# Minibinder variants against a Novosphingobium pyrophosphokinase

The target was 2-amino-4-hydroxy-6-hydroxymethyldihydropteridine pyrophosphokinase from Novosphingobium.

Target sequence: MAGQGVAWDGEGAYLIALGSNMRHPSIGSPRRVLARALDMIGQEIGQVTAISPLLETPPVGPSRRRYLNAAAILETGLAPLEVMRELLAIEARLGRKRLGQDWQSRVLDLDIVLWSQGPWAQDDGQTSLVLPHPAFRQRDFVLAPARTIAGTWRDPLTGLSINQLHTRLTKPRHAPR

Starting binder: HKTRKEVYGRIGLFFLASLKAMGMPEKEAEKIVKDVLDQIKAAKDEDVPELFEALEKKYIGDFKR

Modelled complex:
Amino acid sequence: MAGQGVAWDGEGAYLIALGSNMRHPSIGSPRRVLARALDMIGQEIGQVTAISPLLETPPVGPSRRRYLNAAAILETGLAPLEVMRELLAIEARLGRKRLGQDWQSRVLDLDIVLWSQGPWAQDDGQTSLVLPHPAFRQRDFVLAPARTIAGTWRDPLTGLSINQLHTRLTKPRHAPR
Amino acid sequence: HKTRKEVYGRIGLFFLASLKAMGMPEKEAEKIVKDVLDQIKAAKDEDVPELFEALEKKYIGDFKR
Repeated sequence: MAGQGVAWDGEGAYLIALGSNMRHPSIGSPRRVLARALDMIGQEIGQVTAISPLLETPPVGPSRRRYLNAAAILETGLAPLEVMRELLAIEARLGRKRLGQDWQSRVLDLDIVLWSQGPWAQDDGQTSLVLPHPAFRQRDFVLAPARTIAGTWRDPLTGLSINQLHTRLTKPRHAPR
Repeated sequence: HKTRKEVYGRIGLFFLASLKAMGMPEKEAEKIVKDVLDQIKAAKDEDVPELFEALEKKYIGDFKR
């Protein structure tokens, strides 16, 4: 028995994390960047079957710009590494660094968080992928939007649901030992 | 239904692949994976999720992507 949540026969489902904290020169605000990215994913990779609310999260690094984060469910017949390549291609087409000031800000971040068919690890010399995303259990900006559309999905390594992982991360009285 | 052996295999693969992706030489990563699996196998089933999270934070907490 597959046991990795509700699997789709014949096609995999992917939980995708999206983030933006920087204006795109022609697309505009982070909100518009995320909307454009989701449209490109849906046209070029597969079917986007769920989109979380957009959540504003605290800044990271020196820019002090707040992030706008979202999660989406992507259904596609593509294998995990192929999905990752397509997401990286979308990042590249929408990403732009400022000349003369090199901040650790990105127009767009896209990651695969979970795959419905279980864990995956692959490196073909050009692209490397580990699923579930190695850091997702530690990232409120991933878990918070993800639980709105995939809260009952289970992490295949711990057996915990995304809801359970979020609760464990955010409960102050259960501070990590 | 996954067996304990299958779960351990998945955890081992995850740690090995993650540590190597962070740049750790394979032989060093393999030693850590053995230690991680030994700890997980020795733990009570109910304690494994918390132990996994602690080990992940210890060894993989600096994962950049």

All structures here were generated by a model, and all effects on binding were predicted from them rather than measured.

## 1. E50D

The interaction between the target and the E50D variant was predicted to benefit relative to the starting binder. In binder helix 3, E50 had only grazed target R168, whereas D50 formed a salt bridge with it. The charge was unchanged, so the shorter side chain presumably placed its carboxylate better against the arginine. This variant became the baseline.

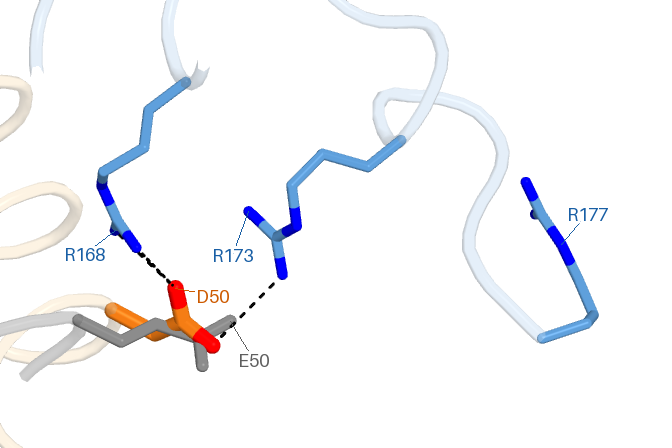
E50D with target R168, R173 and R177, showing the old side chain in gray, the new one in orange and target residues in blue. Each close-up shows one of several predicted models, with close polar atoms joined by dashes; the text counts only contacts that most of the models share.

## 2. E56W

E56W appeared highly detrimental to predicted binding. E56, in binder helix 3, had lain against target R137 and formed a salt bridge with it; with tryptophan there, the binder could not be placed reliably. A bulky, neutral indole cannot replace that charge pairing and may also have crowded the site. E56 was retained.

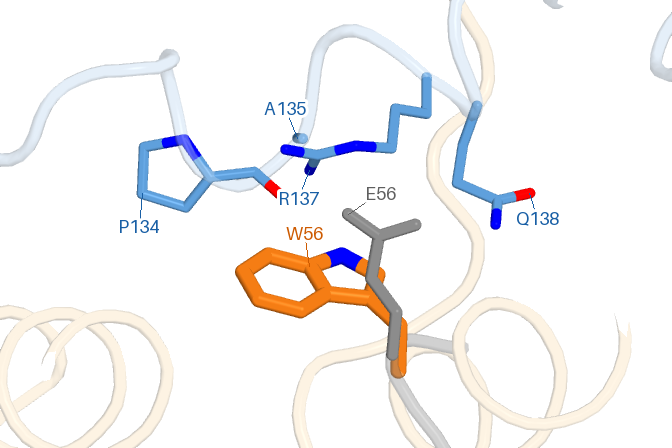
E56W laid onto the baseline pose, with target P134, A135, R137 and Q138.

## 3. V36I

Per the model, V36I probably left recognition of the target intact. Neither valine nor isoleucine at this position in binder helix 2 made a persistent contact with the target. One extra methylene on a similarly branched side chain apparently mattered little, and the mutation was not carried forward.

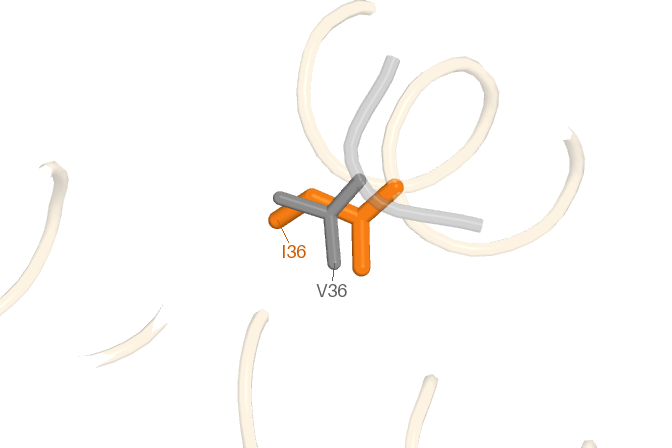
V36I, with no target residue near enough to be drawn.

## 4. I60F

Put simply, I60F was predicted to make the binder stick to the target much less tightly. I60, in binder helix 3, had made only light contact with target P134, yet the phenylalanine variant had no well-defined binding mode. Losing so slight a contact hardly explains the result; perhaps the rigid ring did not fit the space available. The baseline stood.

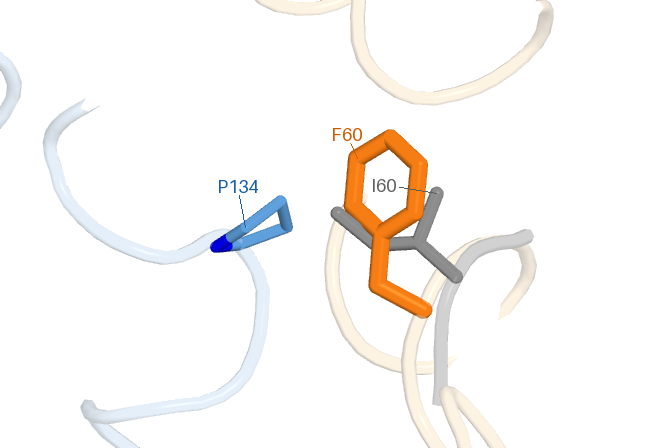
I60F beside target P134.

## 5. R10K

The modelled interaction between the target and the R10K variant was essentially unaffected. From binder helix 1, arginine and lysine both rested against target P119. Each offers a long aliphatic stem and a positive tip, so the guanidinium group itself seemed to contribute nothing special. The baseline kept R10.

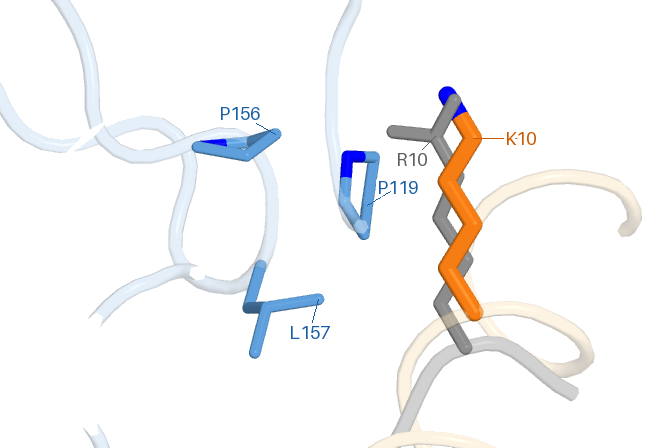
R10K with target P119, P156 and L157.

## 6. A17S

A17S appeared inconsequential for predicted binding. A17, in binder helix 1, had just brushed target A121 and V130, and serine did the same. The added hydroxyl gained no hydrogen bond to the target, and either small residue seemed acceptable at so marginal a contact. The mutation was set aside.

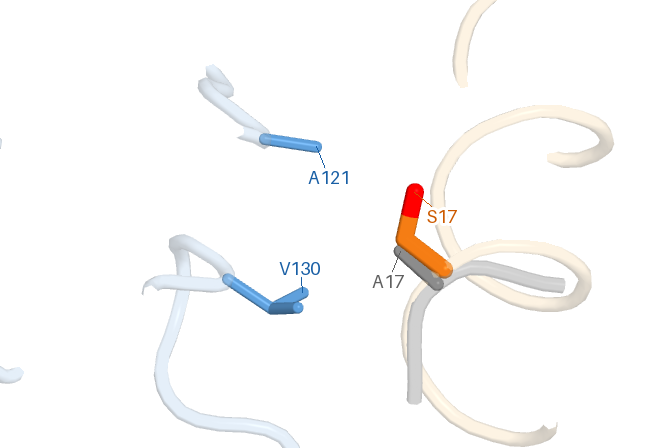
A17S with target A121 and V130.

## 7. F52Y

Per the model, F52Y probably impaired recognition of the target severely. F52, in binder helix 3, had nestled against target R137, L157 and T158, but the tyrosine variant gave no trustworthy arrangement of the complex. Since the two side chains differ only by a hydroxyl, the ring tip likely had no room for another atom, or no partner for a buried polar group. F52 stayed.

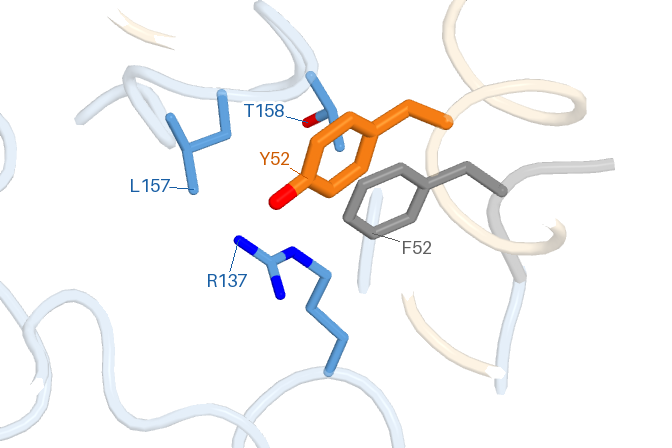
F52Y with target R137, L157 and T158.

## 8. K57D

K57D was expected to make the binder hold the target less tightly. Both side chains, in binder helix 3, made only glancing contact with target Q138, so the contacts did not explain the loss. Aspartate is a poorer helix former than lysine and may also have been repelled by the binder's own E53 and E56. K57 was kept.

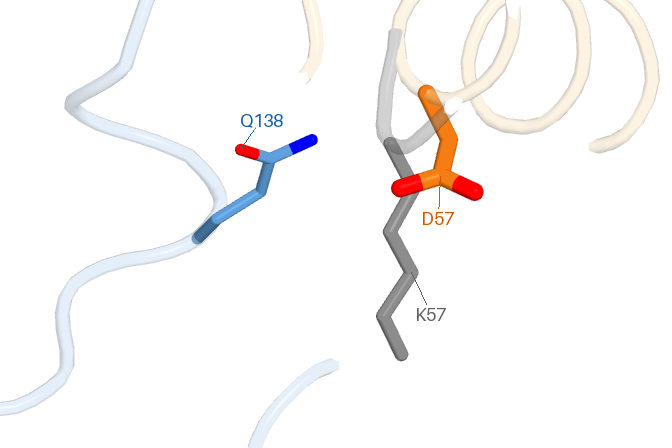
K57D beside target Q138.

## 9. D50H

The computed interaction between the target and the D50H variant suffered. The salt bridge from binder D50 to target R168 gave way to a faint contact from histidine. Binder E53 gained packing against that arginine, but this evidently did not compensate. Together with E50D, the result suggested that position 50 needed a negative charge at the proper reach, and D50 remained.

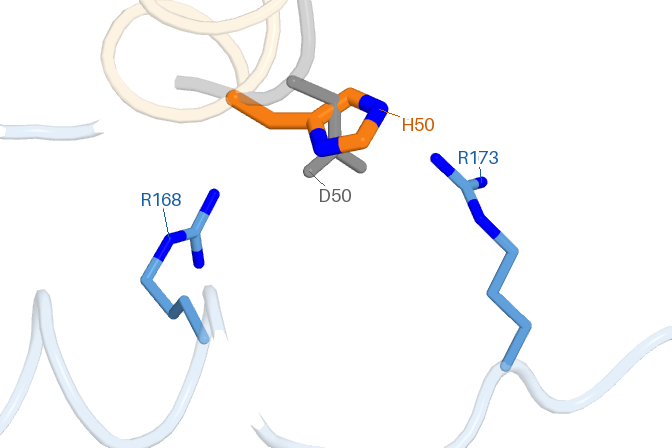
D50H with target R168 and R173.

## 10. R10E

R10E appeared beneficial to predicted binding. Glutamate leaned on target P119 from binder helix 1, as arginine had, and no new contact accounted for the gain. Because lysine had made little difference while charge reversal helped, longer-range electrostatics, with the target or within the binder, was a plausible cause. The baseline became R10E/E50D.

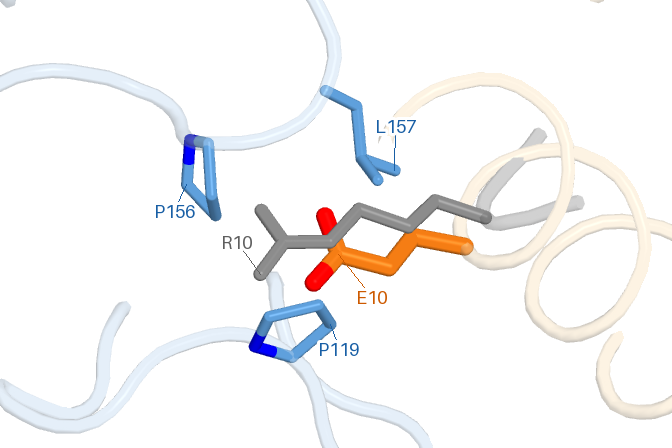
R10E with target P119, P156 and L157.

## 11. R65V

In the model, R65V greatly impaired recognition of the target. R65, in the binder's C-terminal loop, had formed salt bridges with target E91 and D111 and a hydrogen bond to the backbone of target L110, despite the like charge of target R106 nearby. Its own backbone had hydrogen-bonded to target H133 and R139.

With valine, the binder's placement became uncertain. A short, nonpolar side chain cannot reach or pair with those carboxylates, so the tail had probably lost its anchor. R65 was retained.

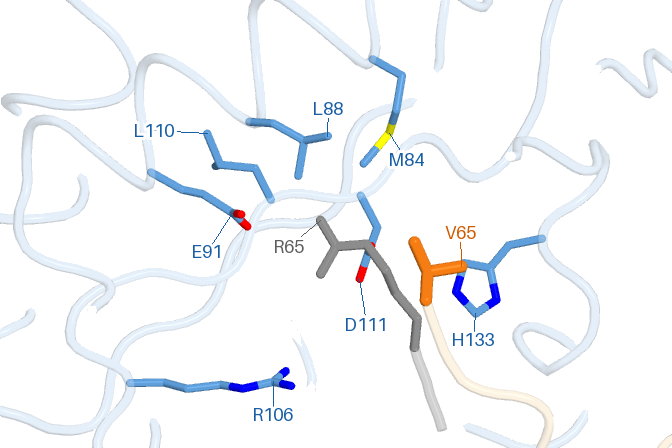
R65V with surrounding target residues, including E91, R106, L110, D111 and H133.

## 12. F63H

Put simply, F63H made the binder's predicted grip on the target much weaker. In the binder's terminal loop, F63 had packed against target H133 and P134, whereas histidine only skimmed target H133, A135 and R139. Binder R65 also lost its salt bridge to target E91, its hydrogen bond to the target L110 backbone and its proximity to target R106. The larger, more hydrophobic phenyl ring may therefore have helped seat the whole tail. The baseline kept F63.

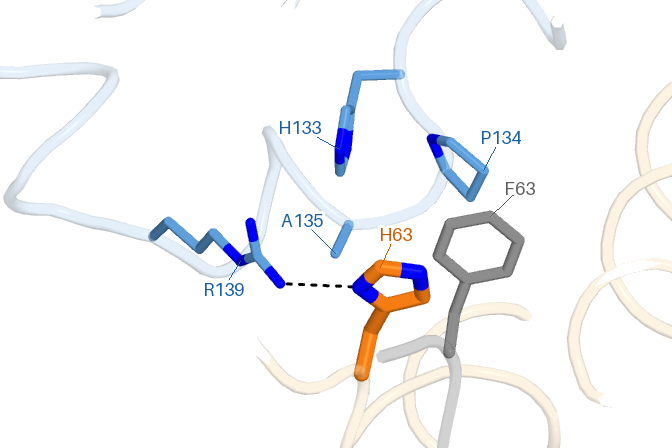
F63H with target H133, P134, A135 and R139.

## 13. L13Y

The predicted interaction between the target and the L13Y variant was about the same as the baseline's. L13, in binder helix 1, had no consistent target contact in that baseline, while tyrosine lay against target A121 and hydrogen-bonded to its backbone. The cost of desolvating and ordering the tyrosine may have cancelled what these contacts offered. The mutation was not adopted.

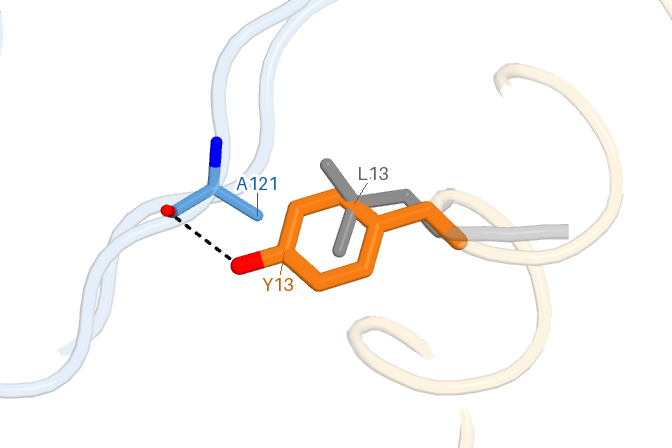
L13Y beside target A121.

## 14. I11P

I11P appeared strongly detrimental to modelled binding. I11, in binder helix 1, had sat against target L157, and the proline variant found no convincing position on the target. Proline lacks the amide hydrogen that a helix needs, so it may have distorted helix 1 besides removing a hydrophobic contact. This variant could not separate the two effects, and I11 stayed.

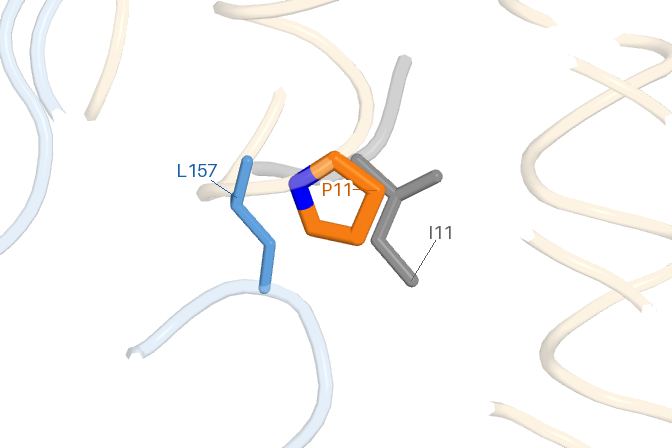
I11P beside target L157.

## 15. E56K

Per the model, E56K probably did serious harm to recognition of the target. Binder E56 had supplied both packing and a salt bridge to target R137, and with lysine no dependable complex emerged. Lysine would bring a positive charge up to that arginine. As neutral tryptophan had also fared very poorly, loss of the carboxylate was the simplest shared explanation. The baseline was unchanged.

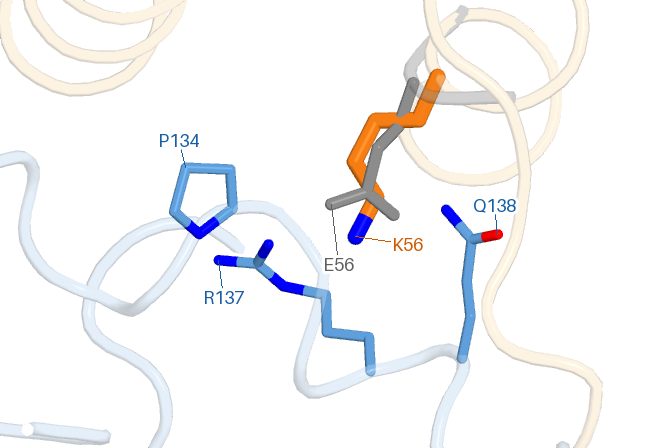
E56K laid onto the baseline pose, with target P134, R137 and Q138.

## 16. E53L

E53L was predicted to make the binder stick to the target far more tightly. E53, in binder helix 3, had formed a salt bridge with target R168. Leucine gave that up but packed against target R137, L165 and R168, and its backbone hydrogen-bonded to target Q138. The target's leucine and the two arginine stems apparently offered a nonpolar surface, and binder D50 still paired with R168, which may have made the second carboxylate dispensable. The mutation was kept.

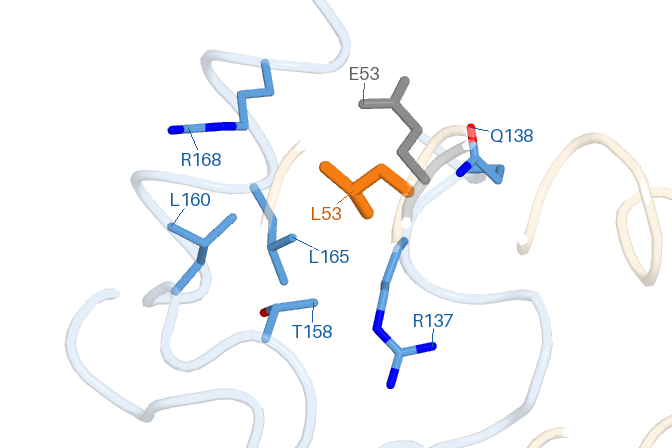
E53L with target R137, Q138, T158, L160, L165 and R168.

## The resulting design and the target's preferences

The best design was R10E/E50D/E53L, which had a confidently modelled interface and was predicted to bind far better than the starting binder.

Final sequence: HKTRKEVYGEIGLFFLASLKAMGMPEKEAEKIVKDVLDQIKAAKDEDVPDLFLALEKKYIGDFKR

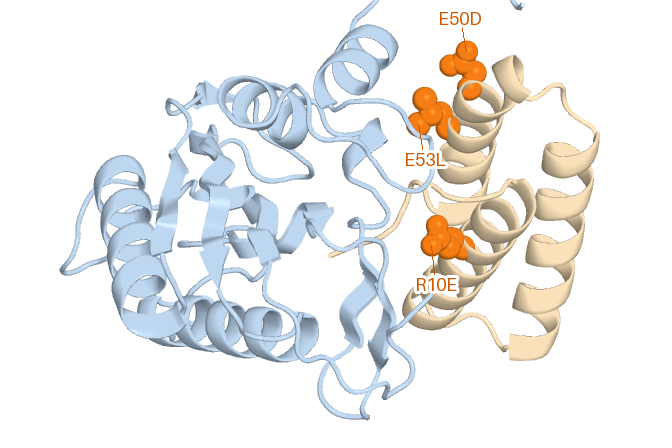
The final complex, with the target in pale blue, the binder in pale orange and the side chains changed by R10E/E50D/E53L as orange spheres.

Along binder helix 3, the predictions favored hydrophobic packing flanked by well-placed acids. F52 lay against target R137, L157 and T158, and L53 against target R137, L165 and R168, while D50 and E56 paired with target R168 and R137, respectively. These target arginines seemed best treated as both charges and packing surfaces. In the binder's tail, the predictions favored phenylalanine at 63, against target H133, P134 and A135, and arginine at 65, which paired with target D111 in the final complex.

In binder helix 1, glutamate was preferred to a basic residue at 10, while the mutations at 13 and 17 made little difference. Binder F14, S18 and P49 also packed against the target but were never varied, so their preferences remained unknown.

The predictions argued against losing the charges at binder positions 50, 56 and 65, and against more polar rings at 52 and 63, phenylalanine at 60, aspartate at 57 and proline at 11.